# Designing a minibinder against a clostridial iron-sulfur cluster assembly accessory protein

The starting design is a 92-residue minibinder that meets its target, an iron-sulfur cluster assembly accessory protein from Clostridia, mainly through strands and loops. Every binding outcome here is a prediction, and the structures too are computed rather than measured.

Target sequence: MEFTFDEKAKNALNELIENSSEEYVRIKVFYGCGRPAYDLYPDFKSDEDEEVIISGIKFVVNKKDVRACNKLEIKYDKEVFNKGFYIRDLD

Starting binder sequence: DRVEIYIELLEEALKNDIEEAIRIMEEFYEYLREKYPGFEIFLGIEPKGDDRFRVVAAVYRNEDDDPYVIVRKYENGEDLGFLLQLLKILDR

Predicted structure:
């Protein structure tokens, strides 16, 4: 799993975790009509998760979703309606 | 407005018949793809247990500029007005 993000997104992810009691960034995958959609939020790690650490940030993904998380871009813009994070599949 | 019709049909089906809601969502998705070719669109229903559901919608620009992303969640008992508001903004 390869996640890429610029300094704006990195700072936002660090702030997200610092403001939370959970220490992991969860990548949630939605399946439906269209390419998969993604969300992120602070969460706990369980035995059903794969962990990756990128630039000092701990990410968790459910093992069933790892194939959908091969290459992701995480961007941040605080002016955007959905709390500012964007996730795109680069594959 | 055909978007409003799809939203009303989807809201009603989500209360009664998940299989019908899935069919409506598939038709709505194909309509939106045709209407908004400059955007990549996602629609999904995530069961949350028993009688609860989450509706997820996301919209991205196709042209690899900064994404115009809105991921919205709807649970039983809420309306899908967020989706109508999102799509009206894209009509610009």
């Amino acid at each position: 799993m390869e996640f890429t993000f610029d300094e704006k997104a990195k700072n936002a992810l660090n702030e997200l975790i610092e403001n939370s009691s959970e220490e992991y960034v969860r990548i949630k995958v939605f399946y439906g009509c269209g390419r998969p959609a993604y969300d992120l939020y602070p969460d706990f790690k369980s035995d059903e998760d794969e962990e990756v650490i990128i630039s000092g940030i701990k990410f968790v993904v459910n093992k069933k979703d790892v194939r959908a998380c091969n290459k992701l871009e995480i961007k941040y813009d605080k002016e955007v309606f959905n709390k500012g994070f964007y996730i795109r599949d680069l594959d | 407005d055909r978007v409003e019709i799809y939203i009303e049909l989807l809201e009603e089906a989500l209360k009664n018949d998940i299989e019908e809601a899935i069919r409506i969502m598939e038709e709505f998705y194909e309509y939106l793809r045709e209407k908004y070719p400059g955007f990549e669109i996602f629609l999904g229903i995530e069961p949350k247990g028993d009688d609860r559901f989450r509706v997820v919608a996301a919209v991205y620009r196709n042209e690899d500029d900064d994404p115009y992303v809105i991921v919205r969640k709807y649970e039983n008992g809420e309306d899908l007005g967020f989706l109508l508001q999102l799509l009206k903004i894209l009509d610009r």

Binder F42 lies against target F30, Y31, G32, P36 and A37, while binder L43 makes a backbone hydrogen bond with target C33. Binder E40, E46, D66 and K73 form salt bridges with target R35, K28, K75 and D39, respectively. Binder P67, V69 and I70 cover a patch around target F81 and Y86.

Each candidate makes swaps in the binder and is compared with the reference, the best design so far.

## 1. D66F, V71F

With D66F and V71F, predicted binding is stronger. Binder position 66 trades its salt bridge with target K75 for packing on V80. The loop valine only grazed the target, whereas F71 reaches target F30, Y38 and D39. Added nonpolar contact plausibly outweighs the lost charge pair, and this candidate becomes the reference.

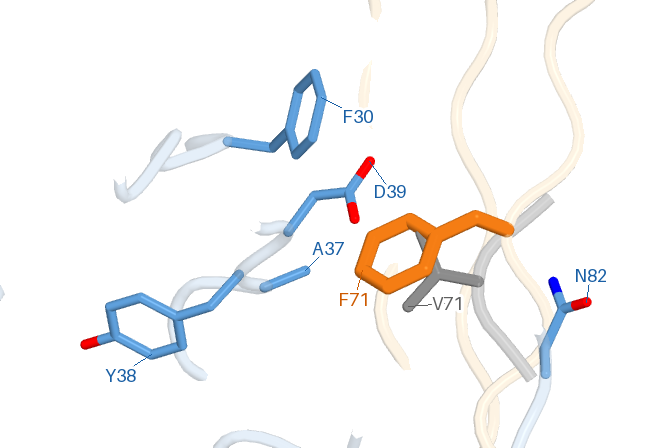
V71F near target F30, Y38 and D39, with the old side chain gray, the new one orange and target residues blue. The close-ups each come from a single predicted structure, whose polar contacts are dashed; some don't hold up in repeat predictions, and the text doesn't count them.

## 2. D51G, I70L

D51G and I70L leave predicted affinity about the same. Binder position 51 has no lasting target contact, and either side chain at 70 only brushes target N82. The reference stays.

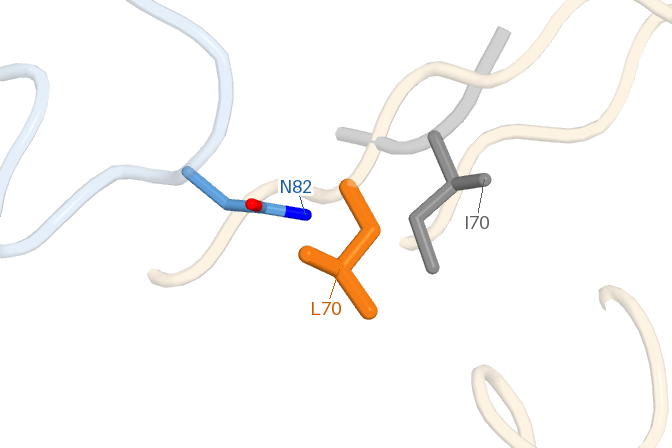
I70L beside target N82.

## 3. P67Q, V69A, K73Q

The predicted effect of P67Q, V69A and K73Q is roughly neutral. The smaller binder A69 gives up packing on target Y86, Q67 takes it over, and Q73 hydrogen-bonds to target D39. Gains and losses may cancel, and the swaps are not kept.

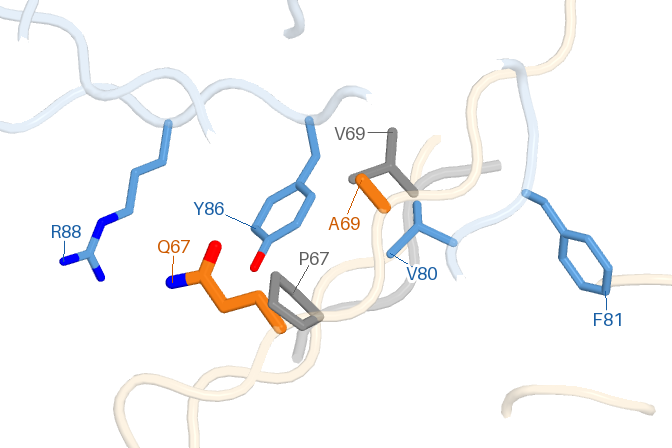
V69A and P67Q near target V80, F81 and Y86.

## 4. D64T, P67Q, V69G

The candidate with D64T, P67Q and V69G is predicted to bind more tightly. Binder Q67 packs against target K75 and hydrogen-bonds to it, G69 loses the valine's packing on target Y86, and T64 makes no steady contact. Candidate 3 also had P67Q, so any benefit from glutamine seems to depend on its neighbors. This is the new reference.

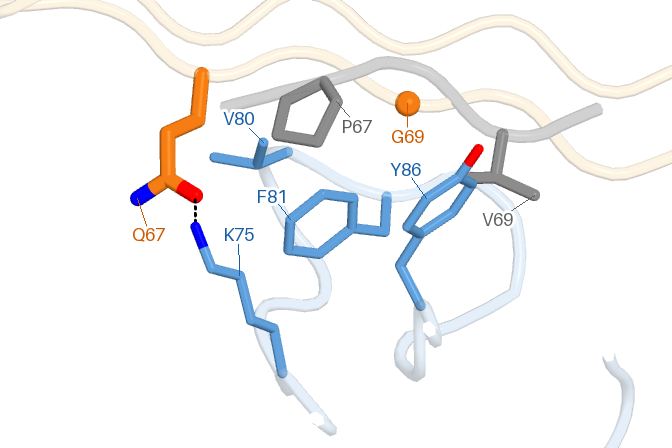
V69G and P67Q near target K75, V80 and Y86.

## 5. Y29H, L43E

Predicted affinity falls sharply with Y29H and L43E, and the binder can no longer be placed with confidence. Binder Y29 rested on target C33 and G34, and L43 bonded to C33 through its backbone. Glutamate has the same backbone, but its charge may unsettle that strand. The reference stands.

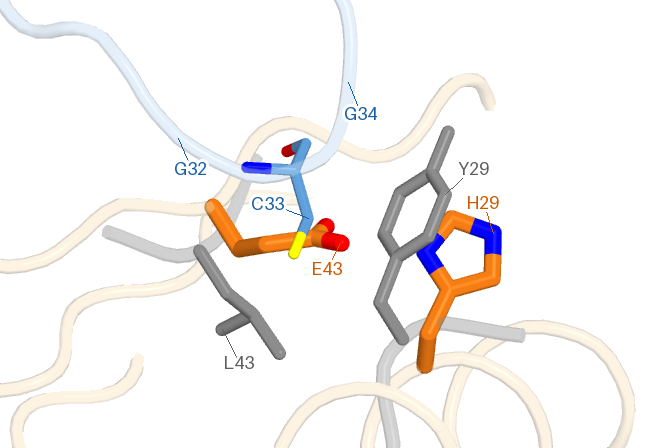
L43E and Y29H laid onto the earlier pose, near target G32, C33 and G34.

## 6. M25L, V59P, Y60F

M25L, V59P and Y60F make the modelled interaction stronger, and the binder shifts on the target. Binder L25 packs on target C33, which methionine hardly reached, while P59 has no steady contact. Without its hydroxyl, binder residue 60 loses a hydrogen bond to target K75 and moves from Y86 and R88 to R35 and A37.

Binder E40 gains a hydrogen bond to the backbone of target R35, D65 a salt bridge with R35, and T64 a backbone hydrogen bond to target R88. The new seating may matter more than any single swap. All three swaps carry forward.

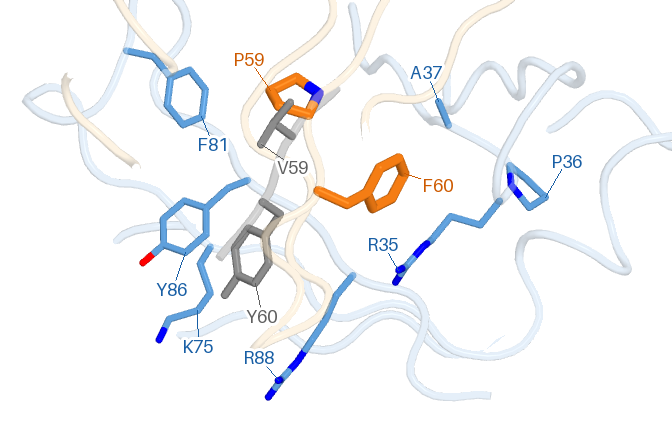
Y60F and V59P with target R35, A37, K75, Y86 and R88.

## 7. E40D, I41L, Y68L

With E40D, I41L and Y68L, predicted binding is much weaker and no reliable pose emerges. Binder E40 held target R35, I41 skimmed C33, and Y68 covered target V80, F81 and Y86. Losing that broad ring is one possible cause. The swaps are dropped.

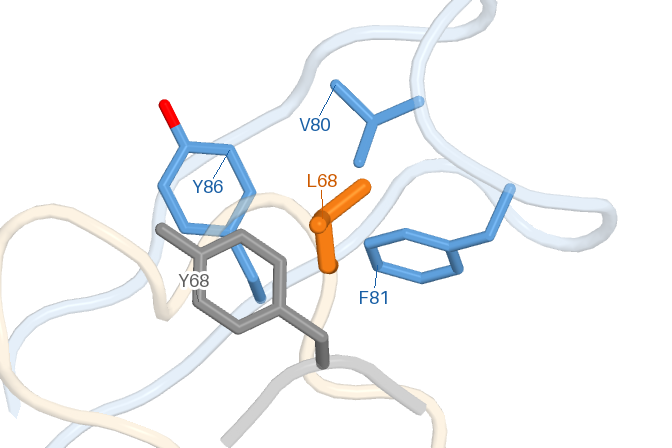
Y68L laid onto the earlier pose, near target V80, F81 and Y86.

## 8. F42W, E46V, I70M

The predicted effect of F42W, E46V and I70M is strongly negative, leaving the pose uncertain. Tryptophan may crowd the site binder F42 filled against target F30, Y31, G32 and A37. Valine cannot keep E46's salt bridge with target K28, and methionine alters the side chain resting on target F30 and D39. The reference is unchanged.

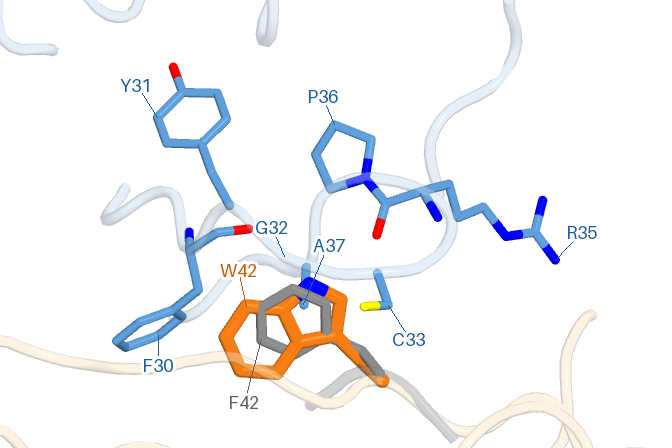
F42W near target F30, Y31, G32 and A37.

## 9. E26R, D65G, I70L

E26R, D65G and I70L give a candidate predicted to bind far more weakly, with no dependable placement. The swaps reverse a charge near target C33, remove a salt bridge with target R35 and reshape the side chain on target F30 and D39. Their effects cannot be separated, and none is kept.

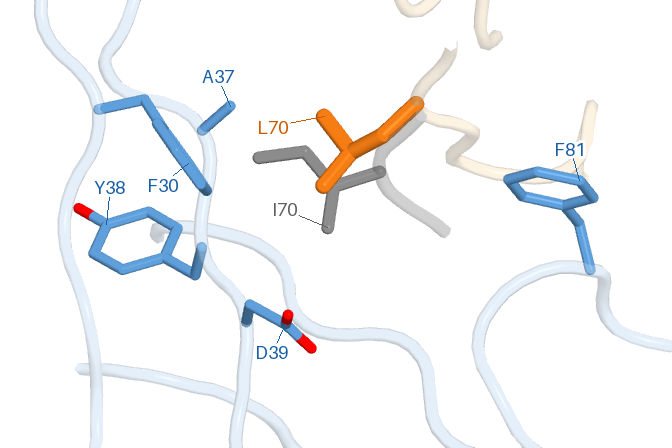
I70L near target F30, Y38 and D39.

## 10. D65E, F66K, Q67F

The modelled interaction gets much weaker with D65E, F66K and Q67F, and the pose is unresolved. In the reference, binder F66 lies across target E73, K75, Y86, I87 and R88, where lysine would face two positive charges. Binder Q67 hydrogen-bonds to the backbones of target Y38 and I87, and a ring may fit poorly there. D65E lengthens the partner of target R35. The reference holds.

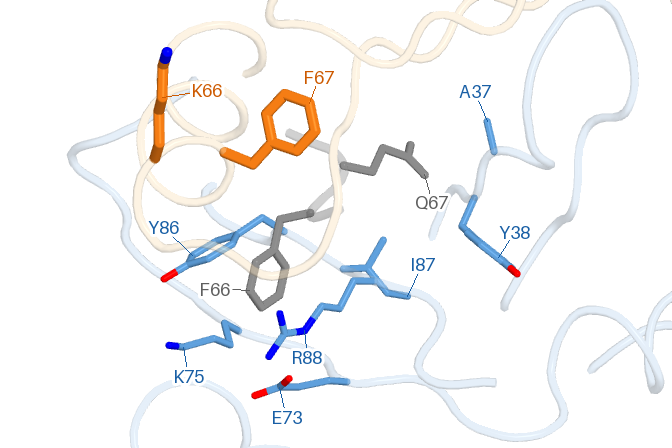
Q67F and F66K laid onto the earlier pose, near target Y38, K75, I87 and R88.

## 11. F42L, F60E, L86Y

After F42L, F60E and L86Y, predicted affinity falls steeply and no trustworthy pose remains. Two binder rings flanking target A37 are gone, and the leucine on target F81 becomes bulkier. Lost aromatic packing is a plausible cause. The candidate is set aside.

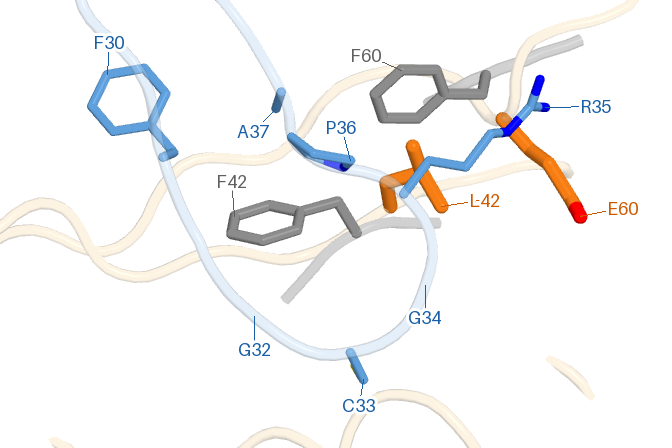
F42L and F60E near target F30, R35 and A37.

## 12. Y68L, I70L

Predicted binding is far weaker with Y68L and I70L. Binder Y68 spanned target V80, F81 and Y86, but leucine merely grazes F81. L70 still packs on target F30 and D39, while binder E40 loses its bond to the backbone of target R35. The missing ring is the more visible explanation, though L70 may contribute. The reference stays.

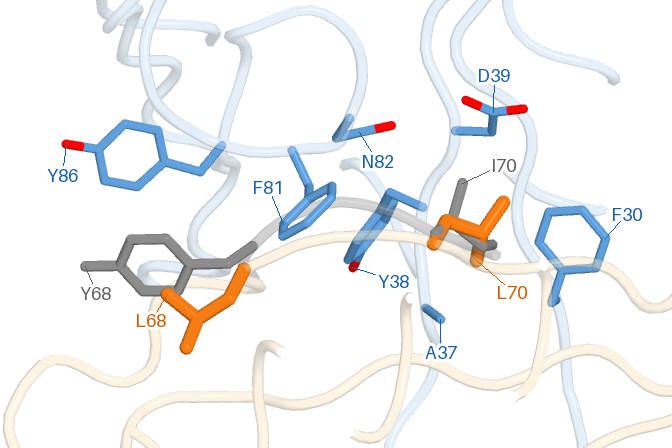
I70L and Y68L near target F30, D39, F81 and Y86.

## 13. L43E, F66V, L86F

L43E, F66V and L86F have a large negative predicted effect, and the binder's position becomes unclear. Charge again enters the strand bonded to target C33, valine is probably too small to cover target Y86 and its neighbors, and a ring replaces the leucine on target F81. Nothing carries forward.

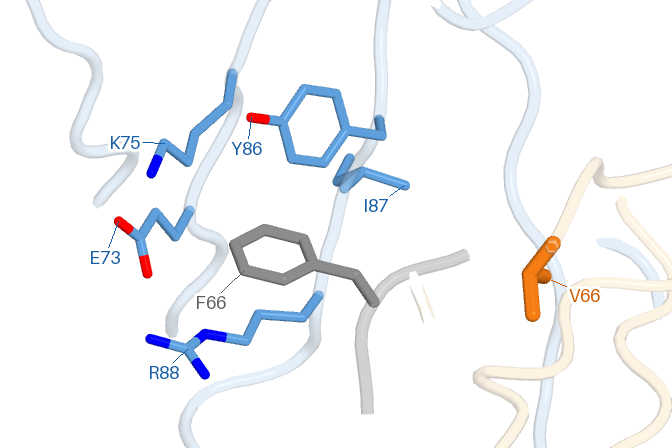
F66V laid onto the earlier pose, near target K75, Y86 and R88.

## 14. E40D, D65G, R72K

Predicted affinity rises with E40D, D65G and R72K. Binder D40 keeps the salt bridge with target R35 but not the bond to its backbone, and G65 gives up the second bridge. K72 retains the pairing with target D39 and adds packing on F30, which may help, although the contacts do not fully explain the gain. This becomes the reference, suggesting that E40D and D65G alone do not account for candidates 7 and 9.

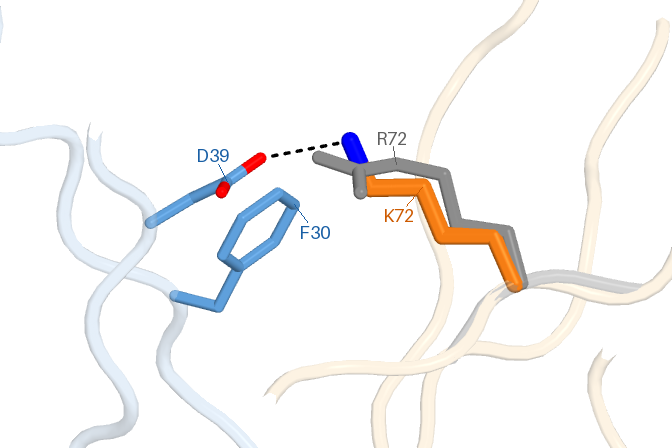
R72K beside target F30 and D39.

## 15. L25A, I70L

With L25A and I70L, the binder is predicted to bind much more weakly. Alanine no longer reaches target C33, and binder N62 loses a hydrogen bond to target R35. L70 keeps isoleucine's contacts, so the gap at C33 is a reasonable suspect. Both swaps are discarded.

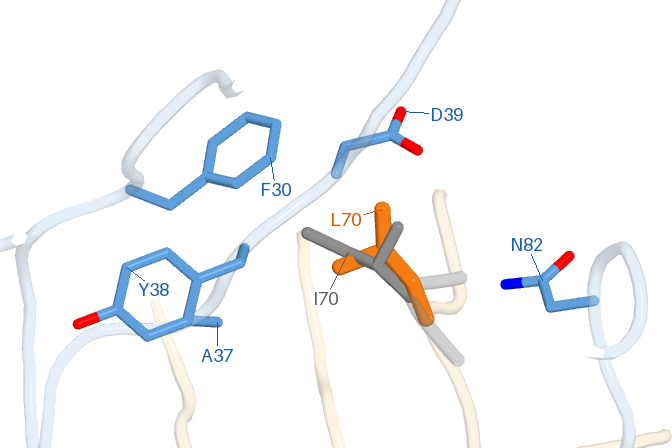
I70L near target F30 and D39.

## 16. E26R, I41L, I70L

The modelled interaction gets weaker with E26R, I41L and I70L. The swapped residues keep much the same contacts, but binder N62 lets go of target R35 and K72 leaves target F30. The cost may be indirect, through small shifts in fit. The reference remains.

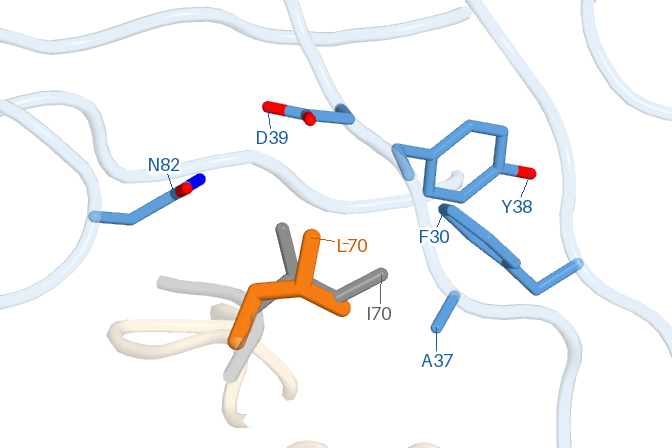
I70L with target F30, A37 and D39.

## 17. I22Q, F66E, Y68L

For I22Q, F66E and Y68L, the predicted effect is negative. Binder E66 pairs with target K75 but sits near the like charge of E73 and loses packing on Y86 and I87. L68 keeps target Y86 but loses V80, and position 22 has no steady contact. A salt bridge seems not to repay the lost packing, and the reference is retained.

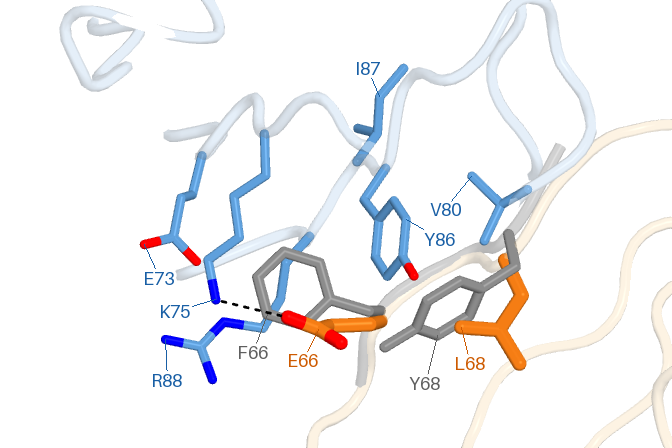
F66E and Y68L near target E73, K75, V80 and Y86.

## 18. F60N, F66M, Q67F

F60N, F66M and Q67F make predicted binding much weaker, and the pose moves. Binder N60 and F67 lose steady contact, taking away the packing on target A37 and the backbone bonds to Y38 and I87. M66 packs only on target N82. New bonds from binder R61 to the backbones of target C33 and R35 apparently do not compensate. The swaps are not adopted.

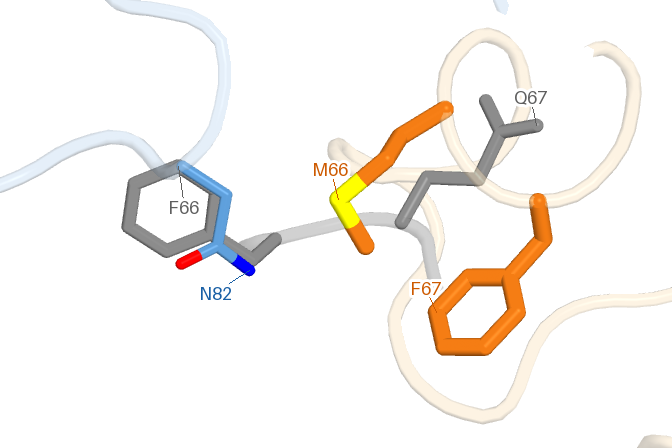
Q67F and F66M near target N82, with the old binder laid onto the new pose.

## 19. L25Y, T64E, F66W

Predicted affinity falls a long way with L25Y, T64E and F66W, and the pose is in doubt. Larger rings may crowd the sites at target C33 and Y86, while glutamate replaces the threonine bonded to target R88. The reference stands.

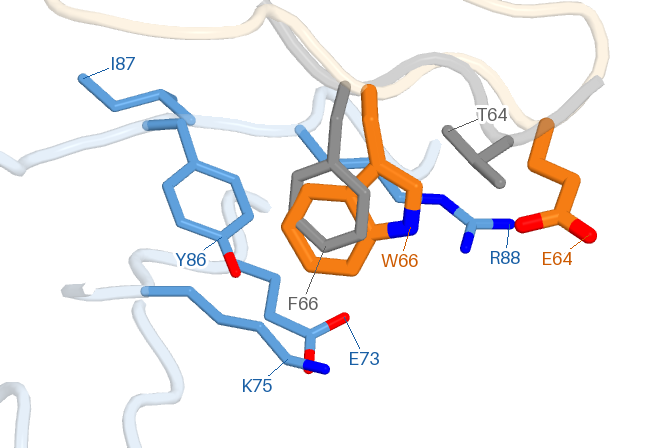
F66W and T64E near target K75, Y86 and R88.

## The final design and what the target favors

Candidate 14 is the best overall, with a confidently modelled interface and far stronger predicted binding than the start.

Final binder sequence: DRVEIYIELLEEALKNDIEEAIRILEEFYEYLREKYPGFDIFLGIEPKGDDRFRVVAAPFRNETGFQYGIFKKYENGEDLGFLLQLLKILDR

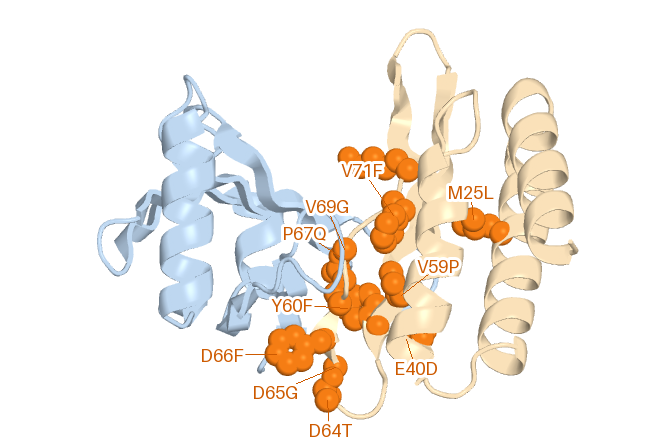
The final complex, with the target pale blue, the binder pale orange and side chains that differ from the start as orange spheres.

Because swaps came in groups, single-position preferences are inferences. The predictions favor aromatic binder side chains at four sites: F42 on target F30 to G32, F60 on R35 and A37, F66 across K75 and Y86 to R88, and Y68 on V80 and Y86. Medium-sized nonpolar residues complete the packing, with binder L25 joining Y29 at target C33, I70 on F30 and L86 on F81.

They also favor keeping the backbone hydrogen bonds made by binder L43 and Q67, and pairing charges: acids at binder 40 and 46 for target R35 and K28, and lysine at 72 for target D39.

The changes to avoid, on these predictions, are leucine at binder 68, replacing F42, F60 or F66, glutamate at 43, phenylalanine at 67, and a much smaller or larger residue at 25. Even the conservative I70L appears only in candidates with weaker predicted binding once that position packs on the target.